A lone tryptophan, lying in a strand near leucine and isoleucine side chains, was the most distinctive residue of the site on the bacterial iron-sulfur cluster assembly protein CyaY. The binder was an antibody Fv, numbered here sequentially along each chain. All structures and outcomes below were computed, and none was measured.

Target sequence: MMWPLAKVKFMSEAQFHEQVDDLFLQVEEILDEAESDIDYVNTSGLLTISCENASQIILSRQPPLSQVWLACLAGGLHFEQQQGSWRLTTDKSQTLGQCLAQALQAQAQERFDCSALDVLPA

Starting design: VH: EVQLQQSGAELVKPGASVKLSCTASGFSIRNHLIHWVKQRPEKGLEWIGRIYAKSGNTKYDPKFQDKATITADTSSNTAYLQLSSLTSEDTAVYYCAGSRVIYFDYWGQGTTLTVSS VL: DIQMTQSPASLSASVGETVTITCRASGNIDNFLAWYQQKQGKSPQLLVYNADILADGVPSRFSGSGSGTQYSLKINSLQPEDFGSYYCQHPDFDLYTFGGGTKLEIK

The two are predicted to dock like this:
Amino acid sequence: MMWPLAKVKFMSEAQFHEQVDDLFLQVEEILDEAESDIDYVNTSGLLTISCENASQIILSRQPPLSQVWLACLAGGLHFEQQQGSWRLTTDKSQTLGQCLAQALQAQAQERFDCSALDVLPA
Amino acid sequence: EVQLQQSGAELVKPGASVKLSCTASGFSIRNHLIHWVKQRPEKGLEWIGRIYAKSGNTKYDPKFQDKATITADTSSNTAYLQLSSLTSEDTAVYYCAGSRVIYFDYWGQGTTLTVSS
Amino acid sequence: DIQMTQSPASLSASVGETVTITCRASGNIDNFLAWYQQKQGKSPQLLVYNADILADGVPSRFSGSGSGTQYSLKINSLQPEDFGSYYCQHPDFDLYTFGGGTKLEIK
């Protein structure tokens, strides 16, 4: 079932890309504090995270849907802006920060505080 | 050194089942997805399905949903492809491949399956 | 579901030539695209991922490009070891779709 379009706040494609660029920069800043051997590459609109055990996590964007995707070994998760944060489309109680932290715990065996990702800029 | 070693060639009769194996060395299948890919002699590559060995979660191309069963044994670092109710259309080379998330970084050498009466 | 249309199906070229293989998706795939090389009698090998990033050990004469629905693999100055088959692929977690392949033959 689709949300009514009249109730969804639309942003321009340029605004979307700016917000996702800022989001990816925040993720990079979190990863720069990693104790484990984590690398990342931000290119072609994708942020690819390589964990010490060789597994990966990919963050990407879907501009026509105004969504961010998180690809991890457990599955593909989609997030949209709602109530001031990026929220999982299949469970609005979960945020991008929470899901990314769970993926990093599972794949990098390291706890990260990703709560900064859950606060959209004013 | 990362390697996927597949089981040897199989010659089987129509109607039988076969189970192909793919053993990883140099990495743990718990930290990767394992995929199976079919290639018939005159055809391209067809994705069959994949397993996340840590959870046991599987996904299949609908074409193979009733033909293939993918399993894994993390203690032996081995994934399996079982093919049932074999016909001549199942004659192919079967590859296993490993992905770090979505791209097939590692490939096995392939297993030739021949279904013949 | 996304369909991948690859062209040409076959291509003859001489050593030293430059060739381009194309792949078109039925919908926007946002650079989620890989290229695989399969030499005769061998298993496939990852060549390019994320549309334009070369896998480790791949010579710089290979390059990927494209966006949206249209992607290309370019091989500059063909070498004898480049002949074989090439496949594009779109990964979508629940369904991984290969293009039909391009057989690159020496002529």
């Amino acid at each position: 079932m689709m949300w009514p379009l009249a109730k969804v706040k639309f942003m321009s494609e340029a605004q979307f890309h700016e917000q996702v660029d800022d989001l990816f920069l925040q993720v990079e800043e979190i990863l720069d504090e990693a104790e484990s051997d984590i690398d990342y590459v931000n290119t072609s609109g994708l942020l690819t995270i390589s964990c010490e055990n060789a597994s990966q996590i990919i963050l990407s964007r879907q501009p026509p849907l105004s969504q961010v995707w998180l690809a991890c070994l457990a599955g593909g998760l989609h997030f949209e802006q709602q109530q001031g944060s990026w929220r999982l489309t299949t469970d609005k109680s979960q945020t991008l920060g929470q899901c990314l932290a769970q993926a990093l715990q599972a794949q990098a065996q390291e706890r990260f505080d990703c709560s900064a990702l859950d606060v959209l800029p004013a | 050194e990362v390697q996927l070693q597949q089981s040897g060639a199989e010659l089987v009769k129509p109607g039988a089942s076969v189970k192909l194996s793919c053993t990883a060395s140099g990495f743990s299948i718990r930290n990767h997805l394992i995929h199976w890919v079919k290639q018939r002699p005159e055809k391209g590559l067809e994705w069959i399905g994949r397993i996340y060995a840590k959870s046991g979660n599987t996904k299949y191309d609908p074409k193979f949903q009733d033909k293939a069963t993918i399993t894994a044994d993390t203690s032996s670092n081995t994934a399996y492809l079982q093919l049932s109710s074999l016909t001549s259309e199942d004659t192919a080379v079967y590859y296993c491949a490993g992905s770090r998330v979505i791209y097939f970084d590692y490939w096995g050498q392939g297993t030739t399956l021949t279904v013949s009466s | 579901d996304i369909q991948m249309t690859q062209s040409p199906a076959s291509l003859s070229a001489s050593v030293g030539e430059t060739v381009t293989i194309t792949c078109r998706a039925s919908g926007n795939i946002d650079n989620f695209l890989a290229w695989y090389q399969q030499k005769q009698g061998k298993s496939p090998q990852l060549l390019v991922y994320n549309a334009d990033i070369l896998a480790d050990g791949v010579p710089s004469r290979f390059s990927g490009s494209g966006s949206g629905t249209q992607y290309s693999l370019k091989i500059n100055s063909l070498q004898p070891e480049d002949f074989g088959s090439y496949y594009c692929q779109h990964p979508d977690f629940d369904l991984y779709t290969f293009g039909g392949g391009t057989k690159l033959e020496i002529k």

At the start, heavy CDR-H3 lay along the target's strands, with Arg100 pairing backbone to backbone with target Gln56. Heavy Leu33 and Tyr52 rested on target loop residue Leu73, while light Phe32 covered the tryptophan, Trp69, and target Leu46, Ile58 and Ser60.

In round 1, light p.Asn28Thr + p.Asn31Val was predicted to boost binding. These CDR-L1 mutations gave up a glancing contact with target Pro64 and a hydrogen bond to the target Ser44 backbone, and Val31 only grazed target Ser44 and Leu46. The contacts did not explain the gain, but the pair became the running best.

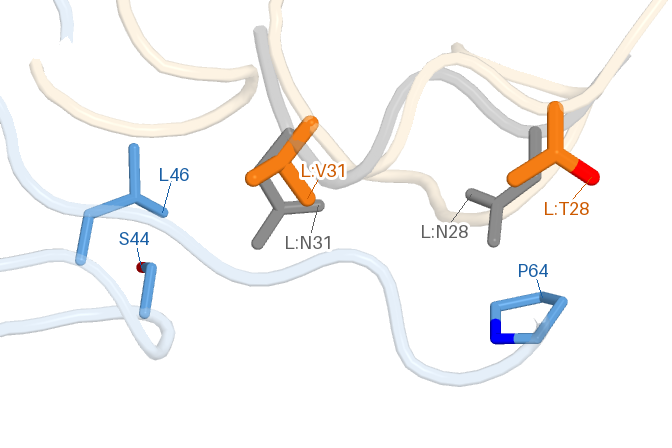
Light p.Asn28Thr + p.Asn31Val near target Ser44, Leu46 and Pro64, with old side chains gray, new ones orange and target residues blue. The close-ups each come from a single predicted structure, whose polar contacts are dashed; only those that persist from model to model count as bonds in the text.

Round 2 tested heavy p.Lys54Asn + p.Tyr106Trp, which was predicted to be very harmful. Position 54 in CDR-H2 lost its faint contact with target Ala106, while Trp106 in CDR-H3 newly reached target Ala54. Heavy Asn31, Leu33 and Tyr52 lost interactions with target Asn53, Leu73 and Ala74, respectively, suggesting that the heavy chain sat less snugly.

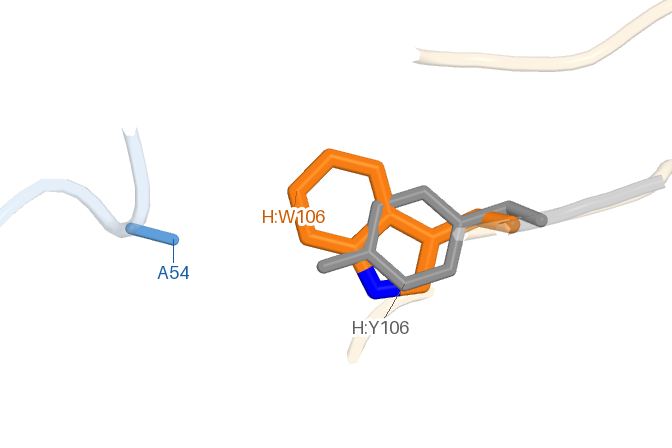
Heavy p.Tyr106Trp beside target Ala54.

Light p.Asp30Leu + p.Phe93Leu, in round 3, was predicted to diminish binding sharply. The antibody docked differently: position 30 left the edge of target residues 61–64 for Ala74, Leu77, Cys99 and Gln102, and CDR-L3 position 93 left target Ala71, Gly75 and Gly76 for Gln105 and residues 109–111. Neither leucine could be blamed individually.

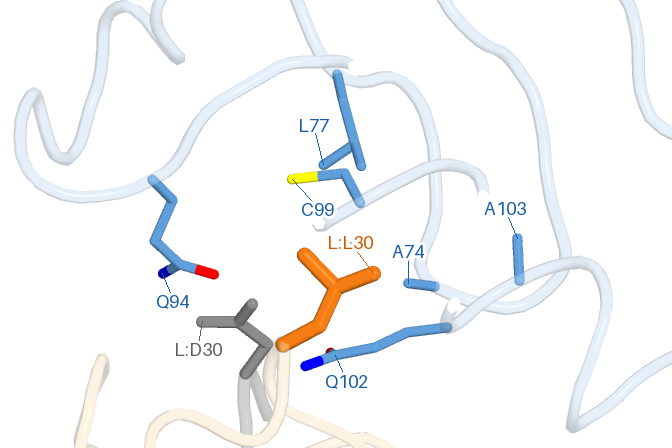
Light p.Asp30Leu with target Ala74, Leu77, Cys99 and Gln102, the old binder laid onto the new pose.

Round 4 introduced heavy p.Leu33Arg alone, and it was predicted to be strongly harmful. The CDR-H1 arginine still lay against target Leu73 and added a hydrogen bond to its backbone. That bond probably could not repay the cost of placing a long, charged side chain where two leucines had met.

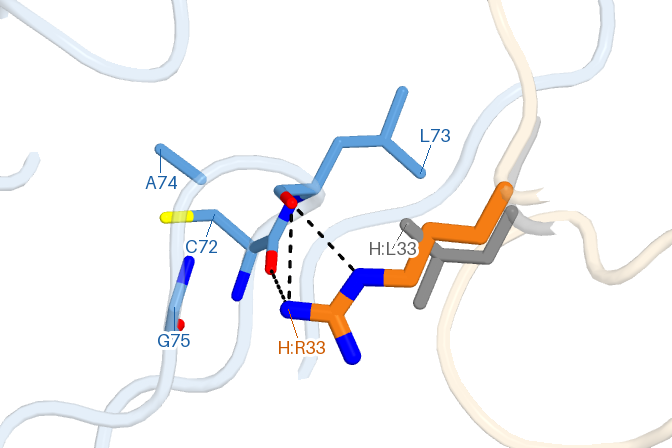
Heavy p.Leu33Arg beside target Leu73 and Ala74.

In round 5, heavy p.Arg100Gln was predicted to diminish binding. Glutamine preserved the packing on target Ala54, Ser55 and Gln56 and the backbone pairing, and even added a hydrogen bond to the Ala54 backbone. The contacts left the loss unexplained, although arginine's length or charge may have mattered.

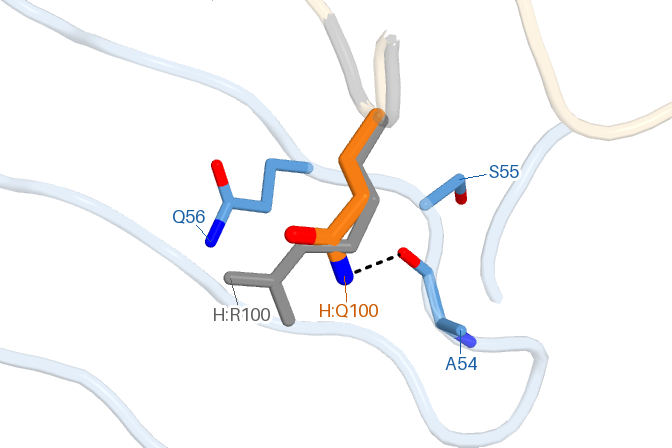
Heavy p.Arg100Gln along target Ala54, Ser55 and Gln56.

Heavy p.Ser99Leu + light p.Phe32Ile followed in round 6 and was predicted to be severely harmful. No reliable docking emerged. Ser99 in CDR-H3 had just brushed target Leu73, whereas Phe32 had spanned the hydrophobic patch around target Trp69. Crowding at the first position or loss of the broad ring at the second could have been responsible.

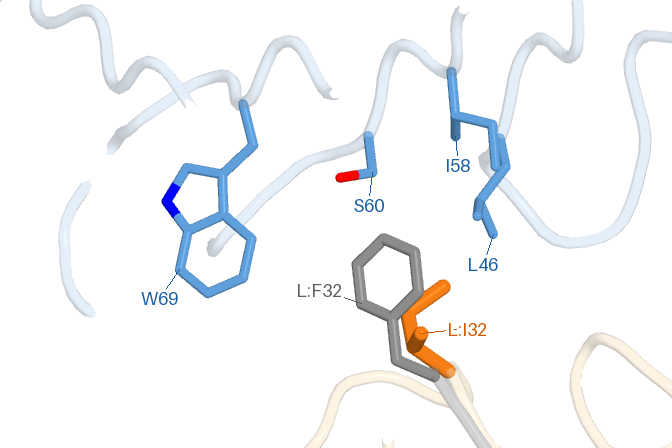
Light p.Phe32Ile with target Leu46, Ile58, Ser60 and Trp69, the variant laid onto the earlier pose.

For round 7, heavy p.Leu33Gly + p.Arg100Lys was predicted to diminish binding greatly. The complex could not be modelled with confidence. Glycine removed the side chain that had met target Leu73, and lysine kept the charge beside target residues 54–56 but lacked arginine's flat guanidinium group. Their effects were not separable.

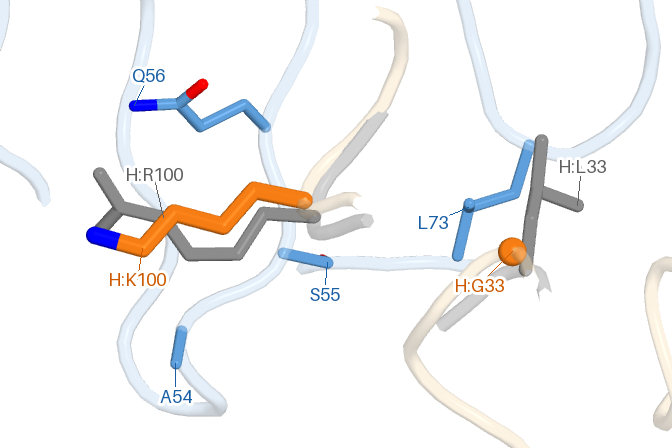
Heavy p.Leu33Gly + p.Arg100Lys with target Ala54, Ser55, Gln56 and Leu73.

Round 8 combined heavy p.Leu33Ile + p.Ser99Asn, a pair predicted to be highly harmful. Both original residues had faced target Leu73, and the variant's placement was uncertain. Isoleucine branches closer to the backbone than leucine, and asparagine is larger than serine, so either might have spoiled a close fit.

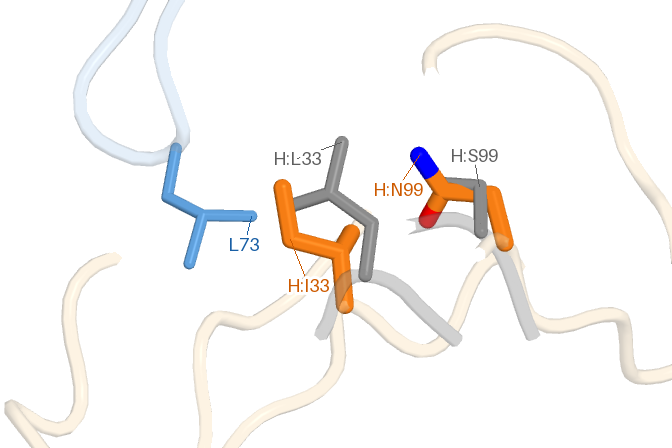
Heavy p.Leu33Ile + p.Ser99Asn around target Leu73.

In round 9, heavy p.Tyr52Met was predicted to diminish binding substantially. Methionine packed on target Leu73 and Ala74, as the CDR-H2 tyrosine had done, so the contacts offered no clear cause. A flexible side chain with little hydrogen-bonding capacity may have suited this loop poorly.

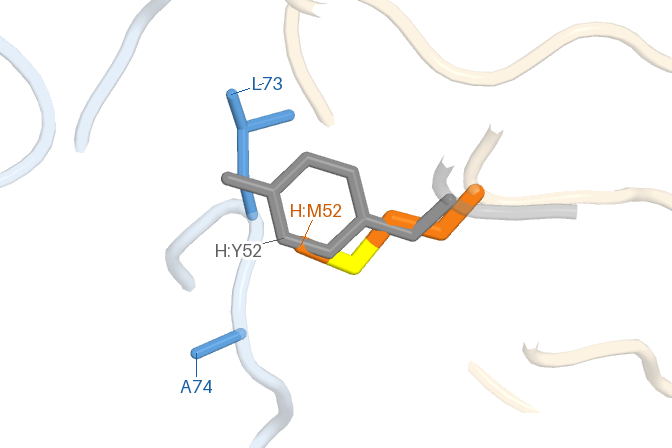
Heavy p.Tyr52Met against target Leu73 and Ala74.

Light p.Asp30Gly + p.Phe93Pro was predicted to be helpful in round 10. Gly30 retained only a slight contact with target Gln62, while Pro93 took over the phenylalanine's packing on target Ala71, Gly75 and Gly76. Light Thr28 gained target Pro64, and light Phe32 lost target Leu46. A compact, rigid proline may have suited that flat surface, or removing the aspartate may have helped. Both mutations joined the running best.

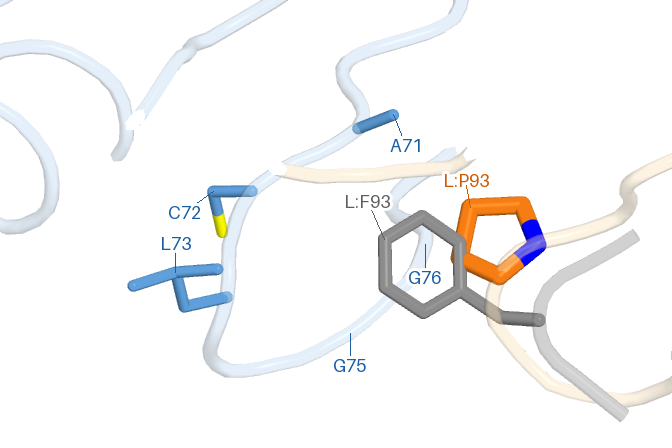
Light p.Phe93Pro over target Ala71, Gly75 and Gly76.

Round 11 brought light p.Asp94Ser, which was predicted to be harmful. The CDR-L3 aspartate had skimmed target Gly75 and Gly76, but serine reached only Gly76. The longer carboxylate was perhaps a better partner for their exposed backbone.

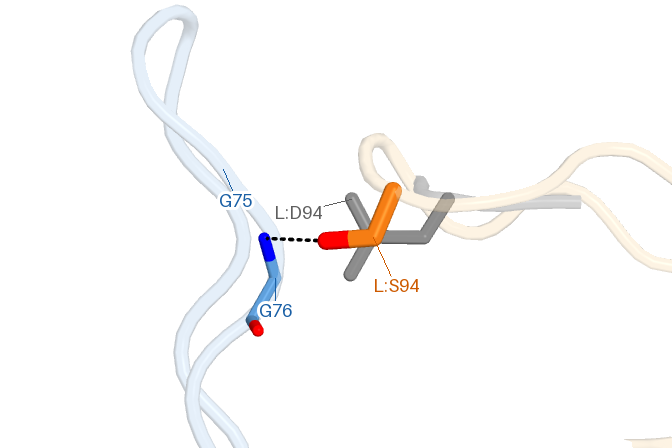
Light p.Asp94Ser near target Gly75 and Gly76.

In round 12, heavy p.Tyr52Asn + light p.Gly30His was predicted to be harmless, leaving binding about the same. Asn52 traded packing on target Leu73 and Ala74 for a hydrogen bond to the Leu73 backbone. His30 packed on target Arg61 and Pro63, and light Phe32 regained target Leu46. Gains may have offset losses, and the running best was unchanged.

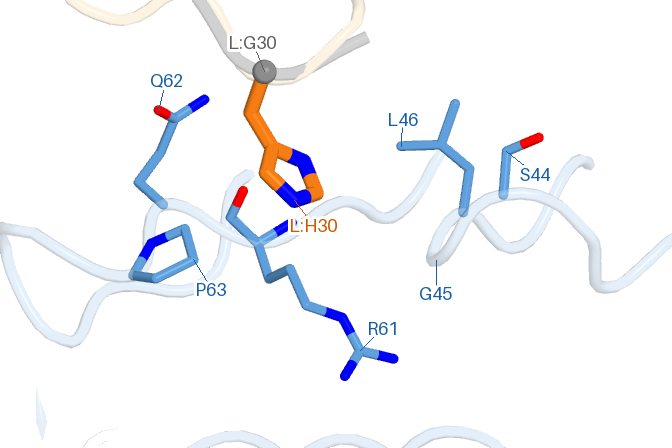
Light p.Gly30His beside target Arg61, Gln62 and Pro63.

Heavy p.Ser55Gln, in round 13, was predicted to boost binding. The CDR-H2 serine had made no lasting contact, whereas glutamine just reached target Ala74 and helix residue Ala106. Its extra length plausibly extended the rim of the interface, and it was carried forward.

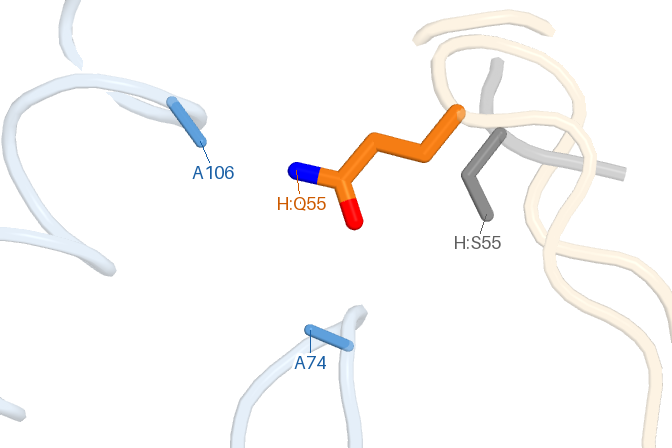
Heavy p.Ser55Gln near target Ala74 and Ala106.

Round 14 tested heavy p.His32Ala + p.Ile102Leu, and the pair was predicted to be helpful. Ala32 in CDR-H1 grazed target Leu73 as histidine had, while Leu102 in CDR-H3 kept target Ile58 and added Trp69. Heavy Val101 gained target Leu73 and light Asp92 gained target Trp69, though light Val31 lost target Leu46. Fuller hydrophobic packing was a likely cause, but neither mutation was tested alone. Both were kept.

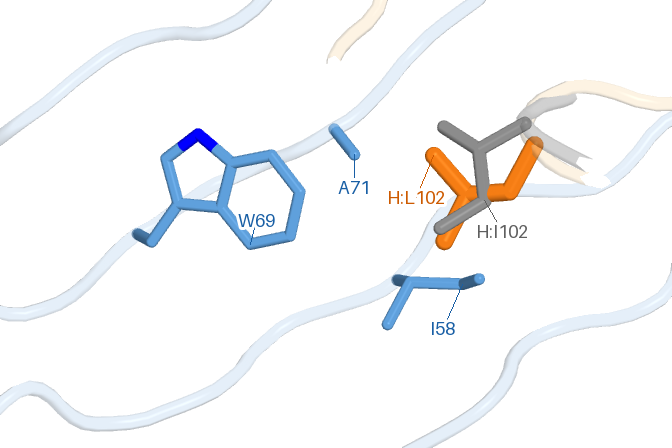
Heavy p.Ile102Leu with target Ile58, Trp69 and Ala71.

This design was the best overall, with a confidently modelled interface and far better predicted binding than the start. It carried heavy p.His32Ala + p.Ser55Gln + p.Ile102Leu and light p.Asn28Thr + p.Asp30Gly + p.Asn31Val + p.Phe93Pro.

Final design: VH: EVQLQQSGAELVKPGASVKLSCTASGFSIRNALIHWVKQRPEKGLEWIGRIYAKQGNTKYDPKFQDKATITADTSSNTAYLQLSSLTSEDTAVYYCAGSRVLYFDYWGQGTTLTVSS VL: DIQMTQSPASLSASVGETVTITCRASGTIGVFLAWYQQKQGKSPQLLVYNADILADGVPSRFSGSGSGTQYSLKINSLQPEDFGSYYCQHPDPDLYTFGGGTKLEIK

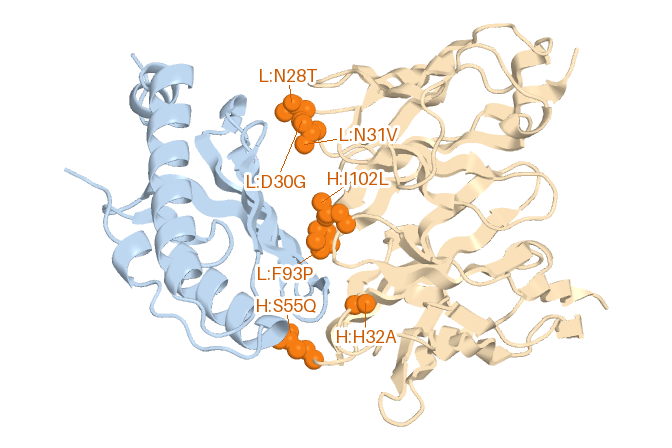
The final complex, with the target pale blue, the binder pale orange and side chains differing from the start as orange spheres.

The predictions favored hydrophobic cover for target Ile58, Trp69 and Ala71, supplied by heavy Val101 and Leu102 and light Phe32 and Pro93. They preferred leucine at heavy 33 against target Leu73, and arginine at heavy 100 along target Gln56. Around target residues 73–76, they favored tyrosine at heavy 52 (asparagine was tolerated in one pairing), glutamine at heavy 55 and aspartate at light 94, with heavy Arg50 and Asn57 hydrogen-bonding to the target Ala74 backbone.

They disfavored arginine at heavy 33, methionine at heavy 52, glutamine at heavy 100 and serine at light 94. Enlarging heavy Ser99 or replacing light Phe32 also looked risky, though only paired mutations probed them. An added hydrogen bond did not by itself ensure better predicted binding.